# A helical minibinder against a bacterial DUF3127 protein

The starting design is an 87-residue minibinder that rests three helices against the strands and loops of a bacterial DUF3127 domain-containing protein. Every structure and binding outcome here comes from computation rather than experiment.

Target: MEVQGKIKMIGETETVGNNGFRKRDVVVTTEEQYPQHISVQFVQDKTDLLNNYQVGQDVKVSINLRGREWTSPQGETKYFNTIQGWRIESVQANAPQGQTPPPQAFEPATDLNEEDHDDLPF

Starting binder: SRKMLMKLVLKVFDKQINILEAYLEEFIDKRGGKVSEKQEEDFLMDLLDYMMGKVKKADKNLSKKDLKIVKEMLIMALRKFIRDGLQ

Here is the predicted structure of the unmutated complex.
């Protein structure tokens, strides 16, 4: 699962606990019709991956979605969603456009040798 | 008052929840999902020390009596937080 776009903000590394757990956030603005500002967290040694990047760069960030419920002792329930990054890489300007139209990643090409198929049963 | 201290604790907890969750997740993952009672208690104390520091930063006028109450509130909240994540 990936988030692709321009870096809007790179946070400072925060540290927690006696073992020095590290966390660092990056916000990526997607390049779609309605841009989204996606905050991605990097943890531990992965925080150092962000050292090589700057605001305004085009990047592709590999992520995991995480979420859970927590209920306070007072009975207040909260839902936490976390977008955890584990890889970040630069996007080169001509790589995805300079070749062929990008395939629809989720459509297996039907084996179309130009079959006319108005209503194929599947 | 106790009610005001609980509001402070919950406010500080809310501000820290994302990094606490990330830390808990790493703690569990490093242990393959098998966490002993001793490891759980040691982790609780680690989070408690961190959170006490954050509460003291958020309100520098807390008395020793208030800090004892805050500590008890944090222990209860953090223990439930950890155990919910271990489920």
């Amino acid at each position: 699962m990936e988030v692709q776009g321009k870096i809007k903000m790179i946070g400072e590394t925060e540290t927690v606990g006696n073992n020095g757990f590290r966390k660092r956030d990056v916000v990526v603005t997607t390049e779609e019709q309605y841009p989204q500002h996606i905050s991605v967290q990097f943890v531990q040694d992965k925080t150092d991956l962000l050292n090589n990047y700057q605001v305004g760069q085009d990047v592709k960030v590999s992520i995991n979605l995480r979420g859970r419920e927590w209920t306070s002792p007072q009975g207040e329930t909260k839902y936490f969603n976390t977008i955890q990054g584990w890889r970040i890489e630069s996007v080169q300007a001509n790589a995805p456009q300079g070749q062929t139209p990008p395939p629809q990643a989720f459509e297996p090409a039907t084996d179309l040798n130009e079959e006319d198929h108005d209503d194929l049963p599947f | 008052s106790r009610k005001m201290l609980m509001k402070l604790v919950l406010k500080v907890f809310d501000k820290q929840i994302n990094i606490l969750e990330a830390y808990l997740e790493e703690f569990i993952d490093k242990r393959g999902g098998k966490v002993s009672e001793k490891q759980e208690e040691d982790f609780l104390m680690d989070l408690l020390d961190y959170m006490m520091g954050k509460v003291k930063k958020a309100d520098k006028n807390l008395s020793k009596k208030d800090l004892k109450i805050v500590k008890e509130m944090l222990i209860m909240a953090l223990r439930k937080f950890i155990r919910d994540g271990l489920q």

Helix 1 supplies most of the interface. Its F13 and I17 lie against target W70 and F80, while I19, A22, Y23 and E26 gather around target F21. Its acidic D14, E21 and E25 pair with target K78, R68 and R66, respectively. Helix 2 meets the target loop at V16, G17 and N18, and helix 3 lies along the target stretch from R68 to P73.

Each variant is built on the best design so far, the template, and compared with it.

## The aromatic patches and their margins

If Y23F is applied to helix 1 of the binder, binding is predicted to go down. The tyrosine rests against target V16 and F21, whereas the phenylalanine variant cannot be placed reliably. Since only the hydroxyl is removed, that group probably matters, though there are no new contacts to show how. The template keeps Y23.

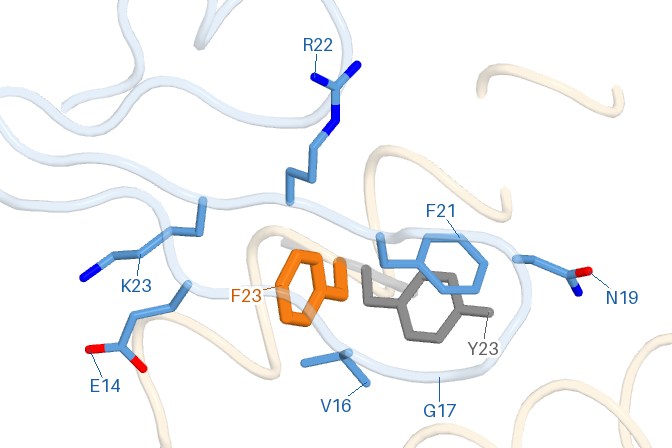
Binder Y23F near target V16, G17, N19 and F21, with the old side chain in gray, the new one in orange and target residues in blue. The close-ups each come from a single predicted structure, whose polar contacts are dashed; the text follows the consensus of the predictions, so the two can differ.

If D84L is introduced into helix 3, binding to the target is expected to weaken. Aspartate and leucine both merely graze target R68, W70 and T71, so the contacts do not explain the loss. An acid may simply suit the neighborhood of an arginine better. D84 stays.

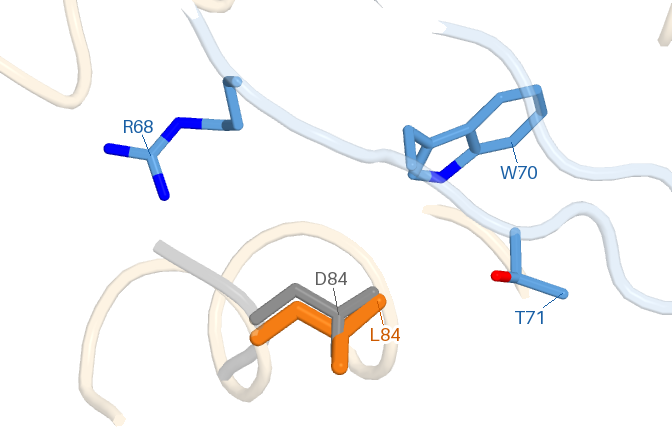
Binder D84L beside target R68, W70 and T71.

Taken alone, the Y23L variant is predicted to bind less tightly than the template. Leucine is hydrophobic enough to suit target V16 and F21 in principle, yet it yields no dependable pose. As with phenylalanine, the inference is that a greasy side chain supplies only part of what tyrosine offers. The edit is dropped.

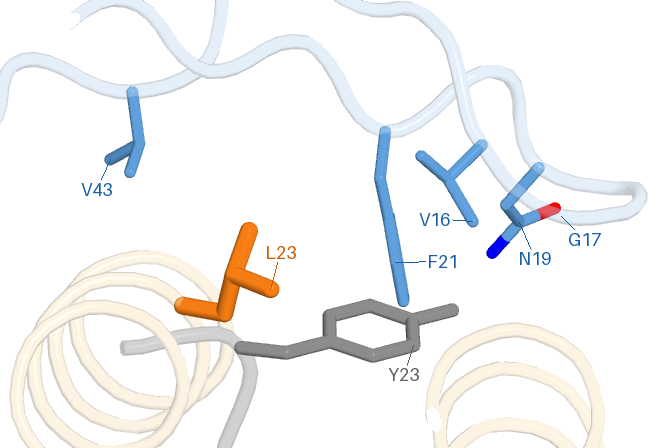
Binder Y23L with target V16, N19, F21 and V43.

If the binder is edited by M6H, it is expected to bind just as strongly. The methionine, early in helix 1, leans on target loop residue Q74. Histidine keeps that contact and adds a hydrogen bond, but at the interface margin such a bond may only replace one made with water. M6 remains.

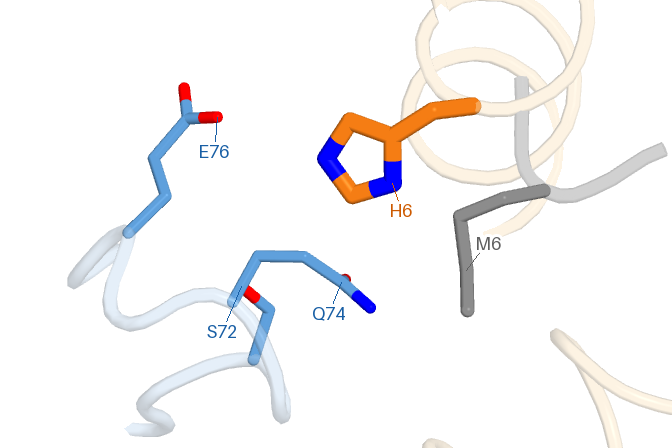
Binder M6H near target S72, Q74 and E76.

The E26D variant is a stronger predicted binder than the template. Both acids sit on helix 1 against target F21 and Q44, but aspartate, shorter by one methylene, also hydrogen-bonds to Q44. Elsewhere, binder D46 gains a hydrogen bond to target N19, while binder I19 and E25 lose their packing against target F21 and R66, respectively. The shorter side chain plausibly allows a better polar fit. E26D enters the template.

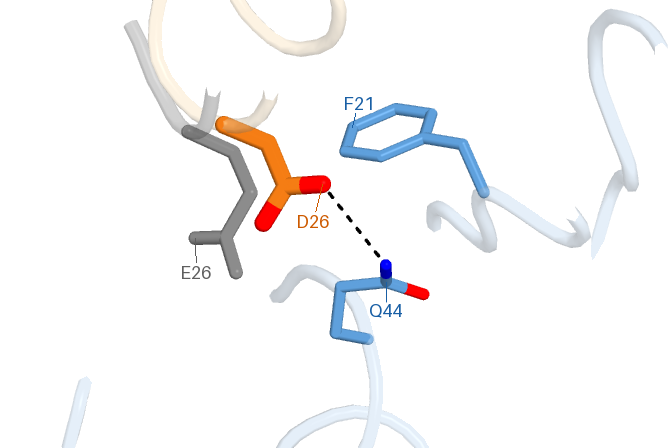
Binder E26D against target F21 and Q44.

## Helix 1 along the tryptophan and the basic strands

If F13L is applied, modelled binding goes down. Either side chain reaches target W70, so no partner is lost. The likely difference is the quality of the packing, since a flat phenyl ring offers an indole aromatic interactions that branched leucine cannot. The template retains F13.

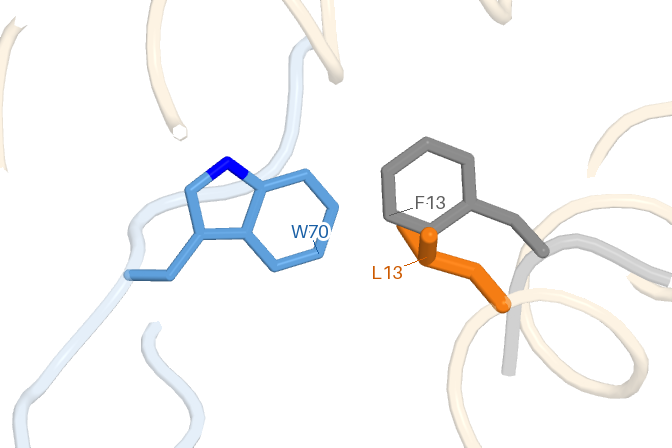
Binder F13L against target W70.

With D14Y introduced, predicted binding stays about the same. Aspartate forms a salt bridge with target K78, and tyrosine exchanges it for packing against target W70, K78 and F80. This looks like an even trade of charge pairing for buried surface, at a spot where the target offers both. D14 is kept.

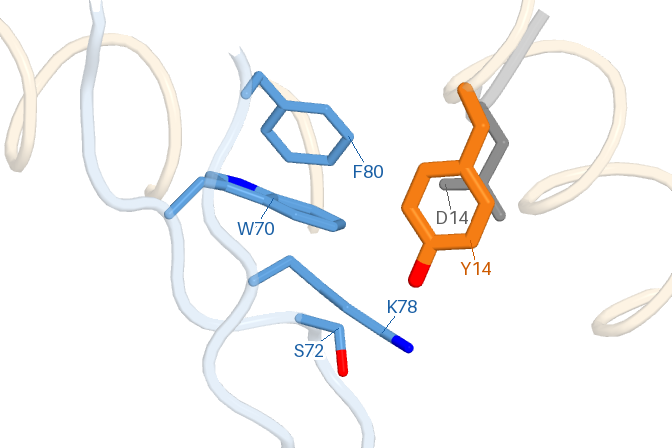
Binder D14Y among target W70, S72, K78 and F80.

The I17F+E21D variant is computed to bind more tightly than the template. Isoleucine touches only target F80, whereas phenylalanine spans R68, W70 and F80, a setting that suits a ring able to lie against both aromatic and guanidinium groups. One turn along, aspartate pairs with target R66 as well as the R68 that glutamate engages. Binder D14 also picks up target F80, and binder K80 gains contact with target P73 and a hydrogen bond to the T71 backbone. Either edit could be responsible, and both are carried forward.

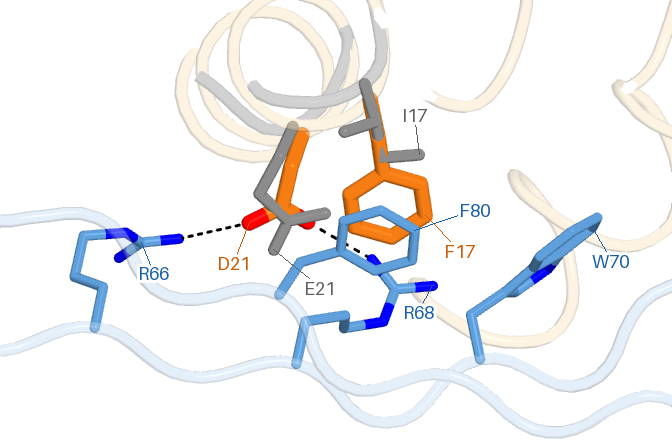
Binder I17F+E21D with target R66, R68, W70 and F80.

Edited by E25Q, the binder is predicted to hold the target about as strongly. Glutamine still lies against target R66 but gives up the salt bridge, and binder Y23 loses its packing against target N19. The charge may be dispensable because binder D21 now also pairs with R66. The template keeps E25.

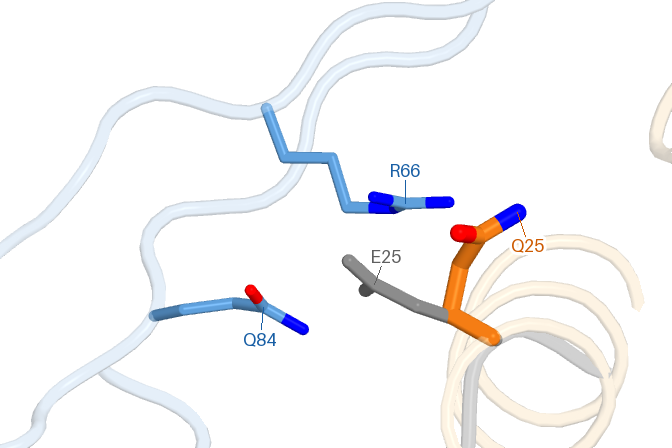
Binder E25Q near target R66 and Q84.

## Helix 3 and the flanking loops

The A77I variant is modelled as a stronger binder than the template. Alanine on helix 3 scarcely reaches target W70 and P73, while isoleucine settles against both. The larger hydrophobic side chain presumably fills a gap beside the indole and proline rings, adding to the cover that helix 1 gives this tryptophan. A77I joins the template.

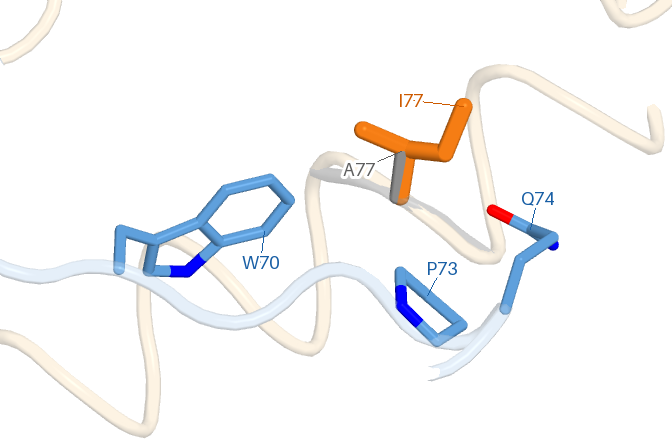
Binder A77I near target W70, P73 and Q74, with the old binder laid onto the new pose.

If D26N+F81I is applied, binding is expected to fall. On helix 1, asparagine preserves the packing against target F21 and Q44 and the hydrogen bond to Q44. On helix 3, isoleucine still meets target W70. Binder D84 loses its packing on that tryptophan as binder K80 gains some, and binder Y23 adds a hydrogen bond to the target N18 backbone. The missing charge or the missing ring could be the cost, but the contacts do not settle it. Neither edit is kept.

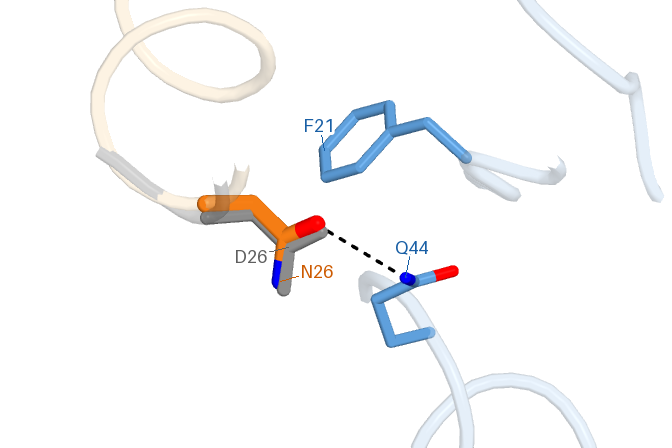
Binder D26N beside target F21 and Q44.

If K15Y+F43Q is introduced, predicted binding weakens. Position 15 on helix 1 has no lasting target contact with either side chain, and glutamine on helix 2 loses the faint touch of F43 on target N19. Binder N18 gains a backbone hydrogen bond with target Q41, and binder I19 and Y50 reach target E14. However, binder Y23 loses its hold on target G17 and N19, including a hydrogen bond, which suggests an indirect disturbance at that loop. The template is unchanged.

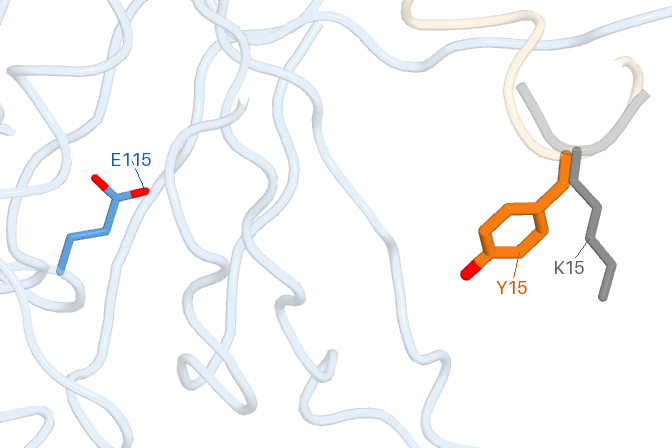
Binder K15Y with target E115.

## The charged pairs and the loop hydrogen bonds

Taken together, the edits D14Y+D21Q are predicted to leave binding about as tight as the template's. The salt bridges from these positions to target K78, R66 and R68 disappear. In exchange, tyrosine lies against target W70, E76, K78 and F80 and hydrogen-bonds to E76, while glutamine hydrogen-bonds to R68. Binder F81 also gains packing and a backbone hydrogen bond with that arginine. These neutral contacts apparently make up for the lost charges, but the pair is not adopted.

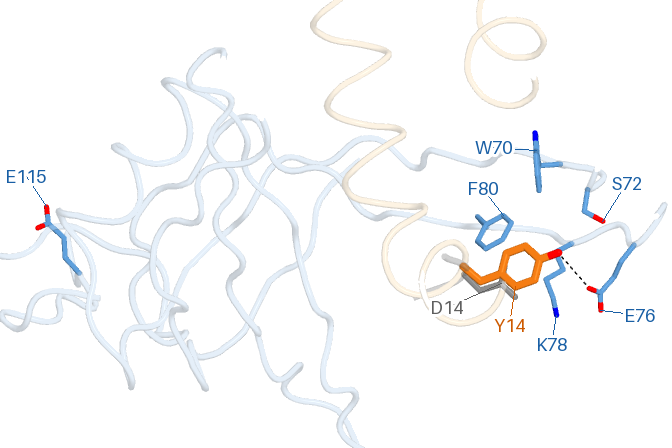
Binder D14Y among target W70, E76, K78 and F80.

If the binder is edited by Y23V, it is expected to bind less strongly. In this template, tyrosine lies across target V16, G17, N19 and F21 and hydrogen-bonds to both the backbone and side chain of N19. Valine retains only V16 and F21. Along with the phenylalanine and leucine results, this suggests the site needs a long ring with a polar tip. Y23 stays.

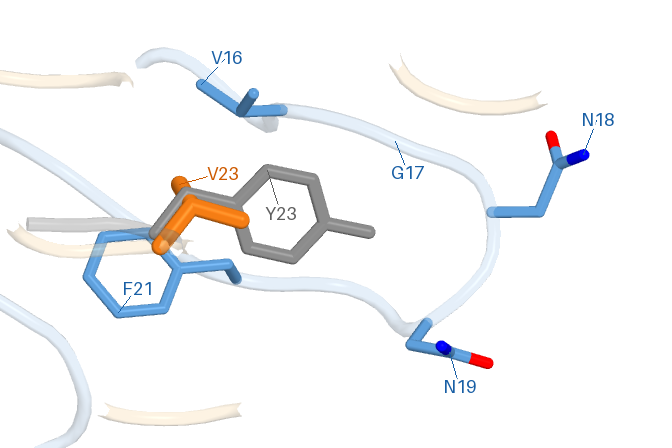
Binder Y23V beside target V16, G17, N18, N19 and F21.

The Y50F+K80H variant is a weaker predicted binder than the template. On helix 2, phenylalanine keeps tyrosine's contact with target V16. On helix 3, histidine keeps lysine's hydrogen bond to the target T71 backbone and its contact with P73, but exchanges S72 for W70. Binder D84 meanwhile trades its hydrogen bond to target W70 for a salt bridge with R68. These exchanges reveal no clear cause, and both edits are left behind.

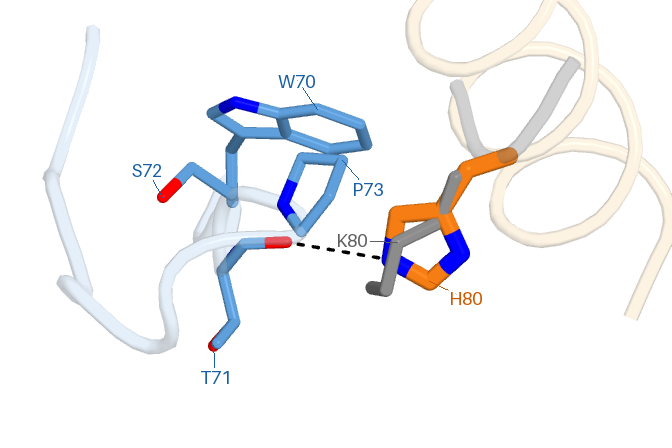
Binder K80H along target W70, T71, S72 and P73.

## The central face of helix 1

If D21P+A22I is applied, predicted binding drops sharply. Proline loses the salt bridges to target R66 and R68 and, lacking an amide hydrogen, is likely to distort the helix. Isoleucine extends beyond alanine's contact with target F21 to Q41 and T82, possibly crowding the site. Binder D14 and F17 lose target F80 and R68, respectively, and binder N18 loses its hydrogen bond to the target N81 backbone. The helix seems less well seated, though the blame cannot be divided. The template stands.

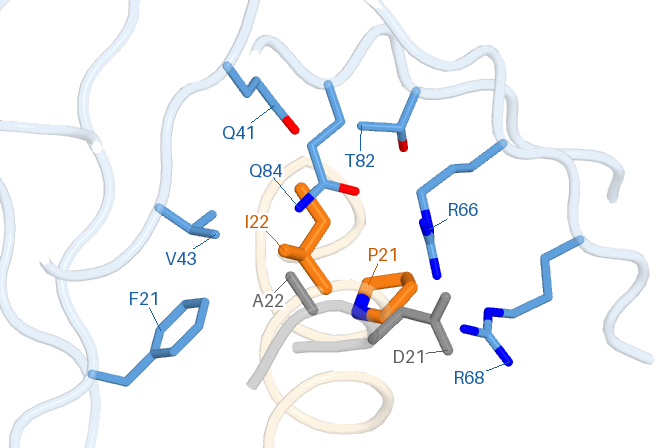
Binder D21P+A22I with target F21, Q41, R66, R68 and T82.

With F13D+A22G introduced, modelled binding weakens greatly. Aspartate gives up the ring's contact with target W70, and glycine only brushes target F21 and R66, where alanine sat against F21. Packing also disappears between binder D14 and target K78 and F80, and between binder F17 and target R68. Removing nonpolar surface at both aromatic patches probably explains much of this, and glycine may loosen the helix too. Neither edit is retained.

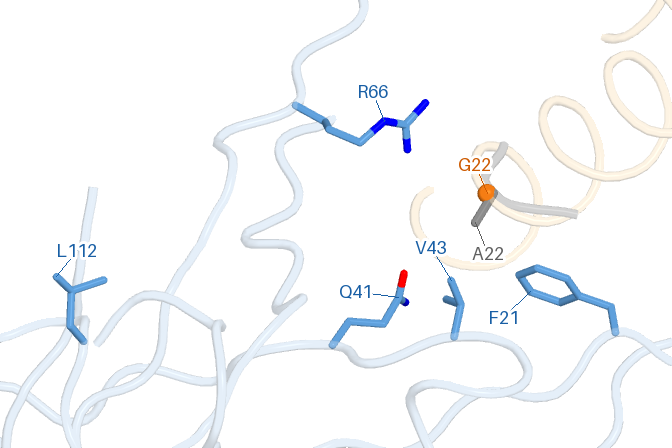
Binder A22G near target F21, Q41, V43 and R66.

The D14L+E25Y variant is computed to bind less tightly than the template. Leucine lies against target W70, K78 and F80, and tyrosine against R66, but both salt bridges go. Binder L10 and F81 gain contacts with target P73 and R68, while binder M6 leaves target Q74 and binder N18 loses its hydrogen bonds to target N81 and T82. Since each acid can be replaced separately without evident cost, the trouble may lie in losing both, or in how these particular replacements seat the helix. The pair is set aside.

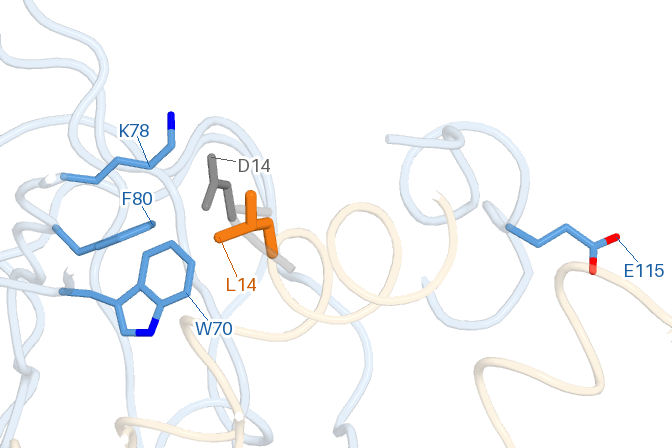
Binder D14L among target W70, K78 and F80.

## The whole interface

The best design overall carries I17F+E21D+E26D+A77I and is predicted to bind far better than the start, with a confidently modelled interface.

Final binder: SRKMLMKLVLKVFDKQFNILDAYLEDFIDKRGGKVSEKQEEDFLMDLLDYMMGKVKKADKNLSKKDLKIVKEMLIMILRKFIRDGLQ

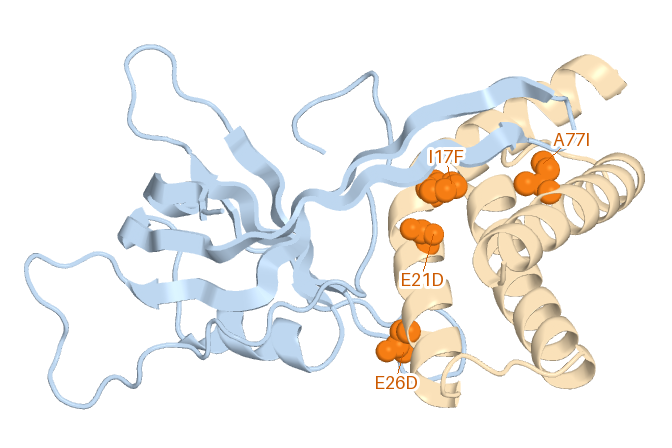
The whole final complex, with the target in pale blue, the binder in pale orange and the side chains that differ from the start as orange spheres.

The predictions favor a binder that surrounds target W70 with substantial nonpolar side chains: an aromatic ring at binder position 13, isoleucine at 77, and phenylalanines at 17 and 81, although those two are varied only in paired edits. Around target F21 and its loop, they favor tyrosine at binder position 23, able to hydrogen-bond to target N19, and a short aspartate at 26 facing target Q44. Binder N18 and D46 add hydrogen bonds in the model but are never varied.

Acids at binder positions 14, 21 and 25 complement target K78, R68 and R66, with some latitude. Tyrosine at 14, alone or with glutamine at 21, and glutamine at 25 leave predicted binding about level.

The predictions argue against removing the hydroxyl at binder position 23, losing the ring at 13, or placing leucine at 84. The largest predicted losses come from paired edits that replace A22 while putting proline at 21 or a charge at 13. What they favor is a regular first helix seated close to the target's strands, with alanine at 22 and both aromatic patches well covered.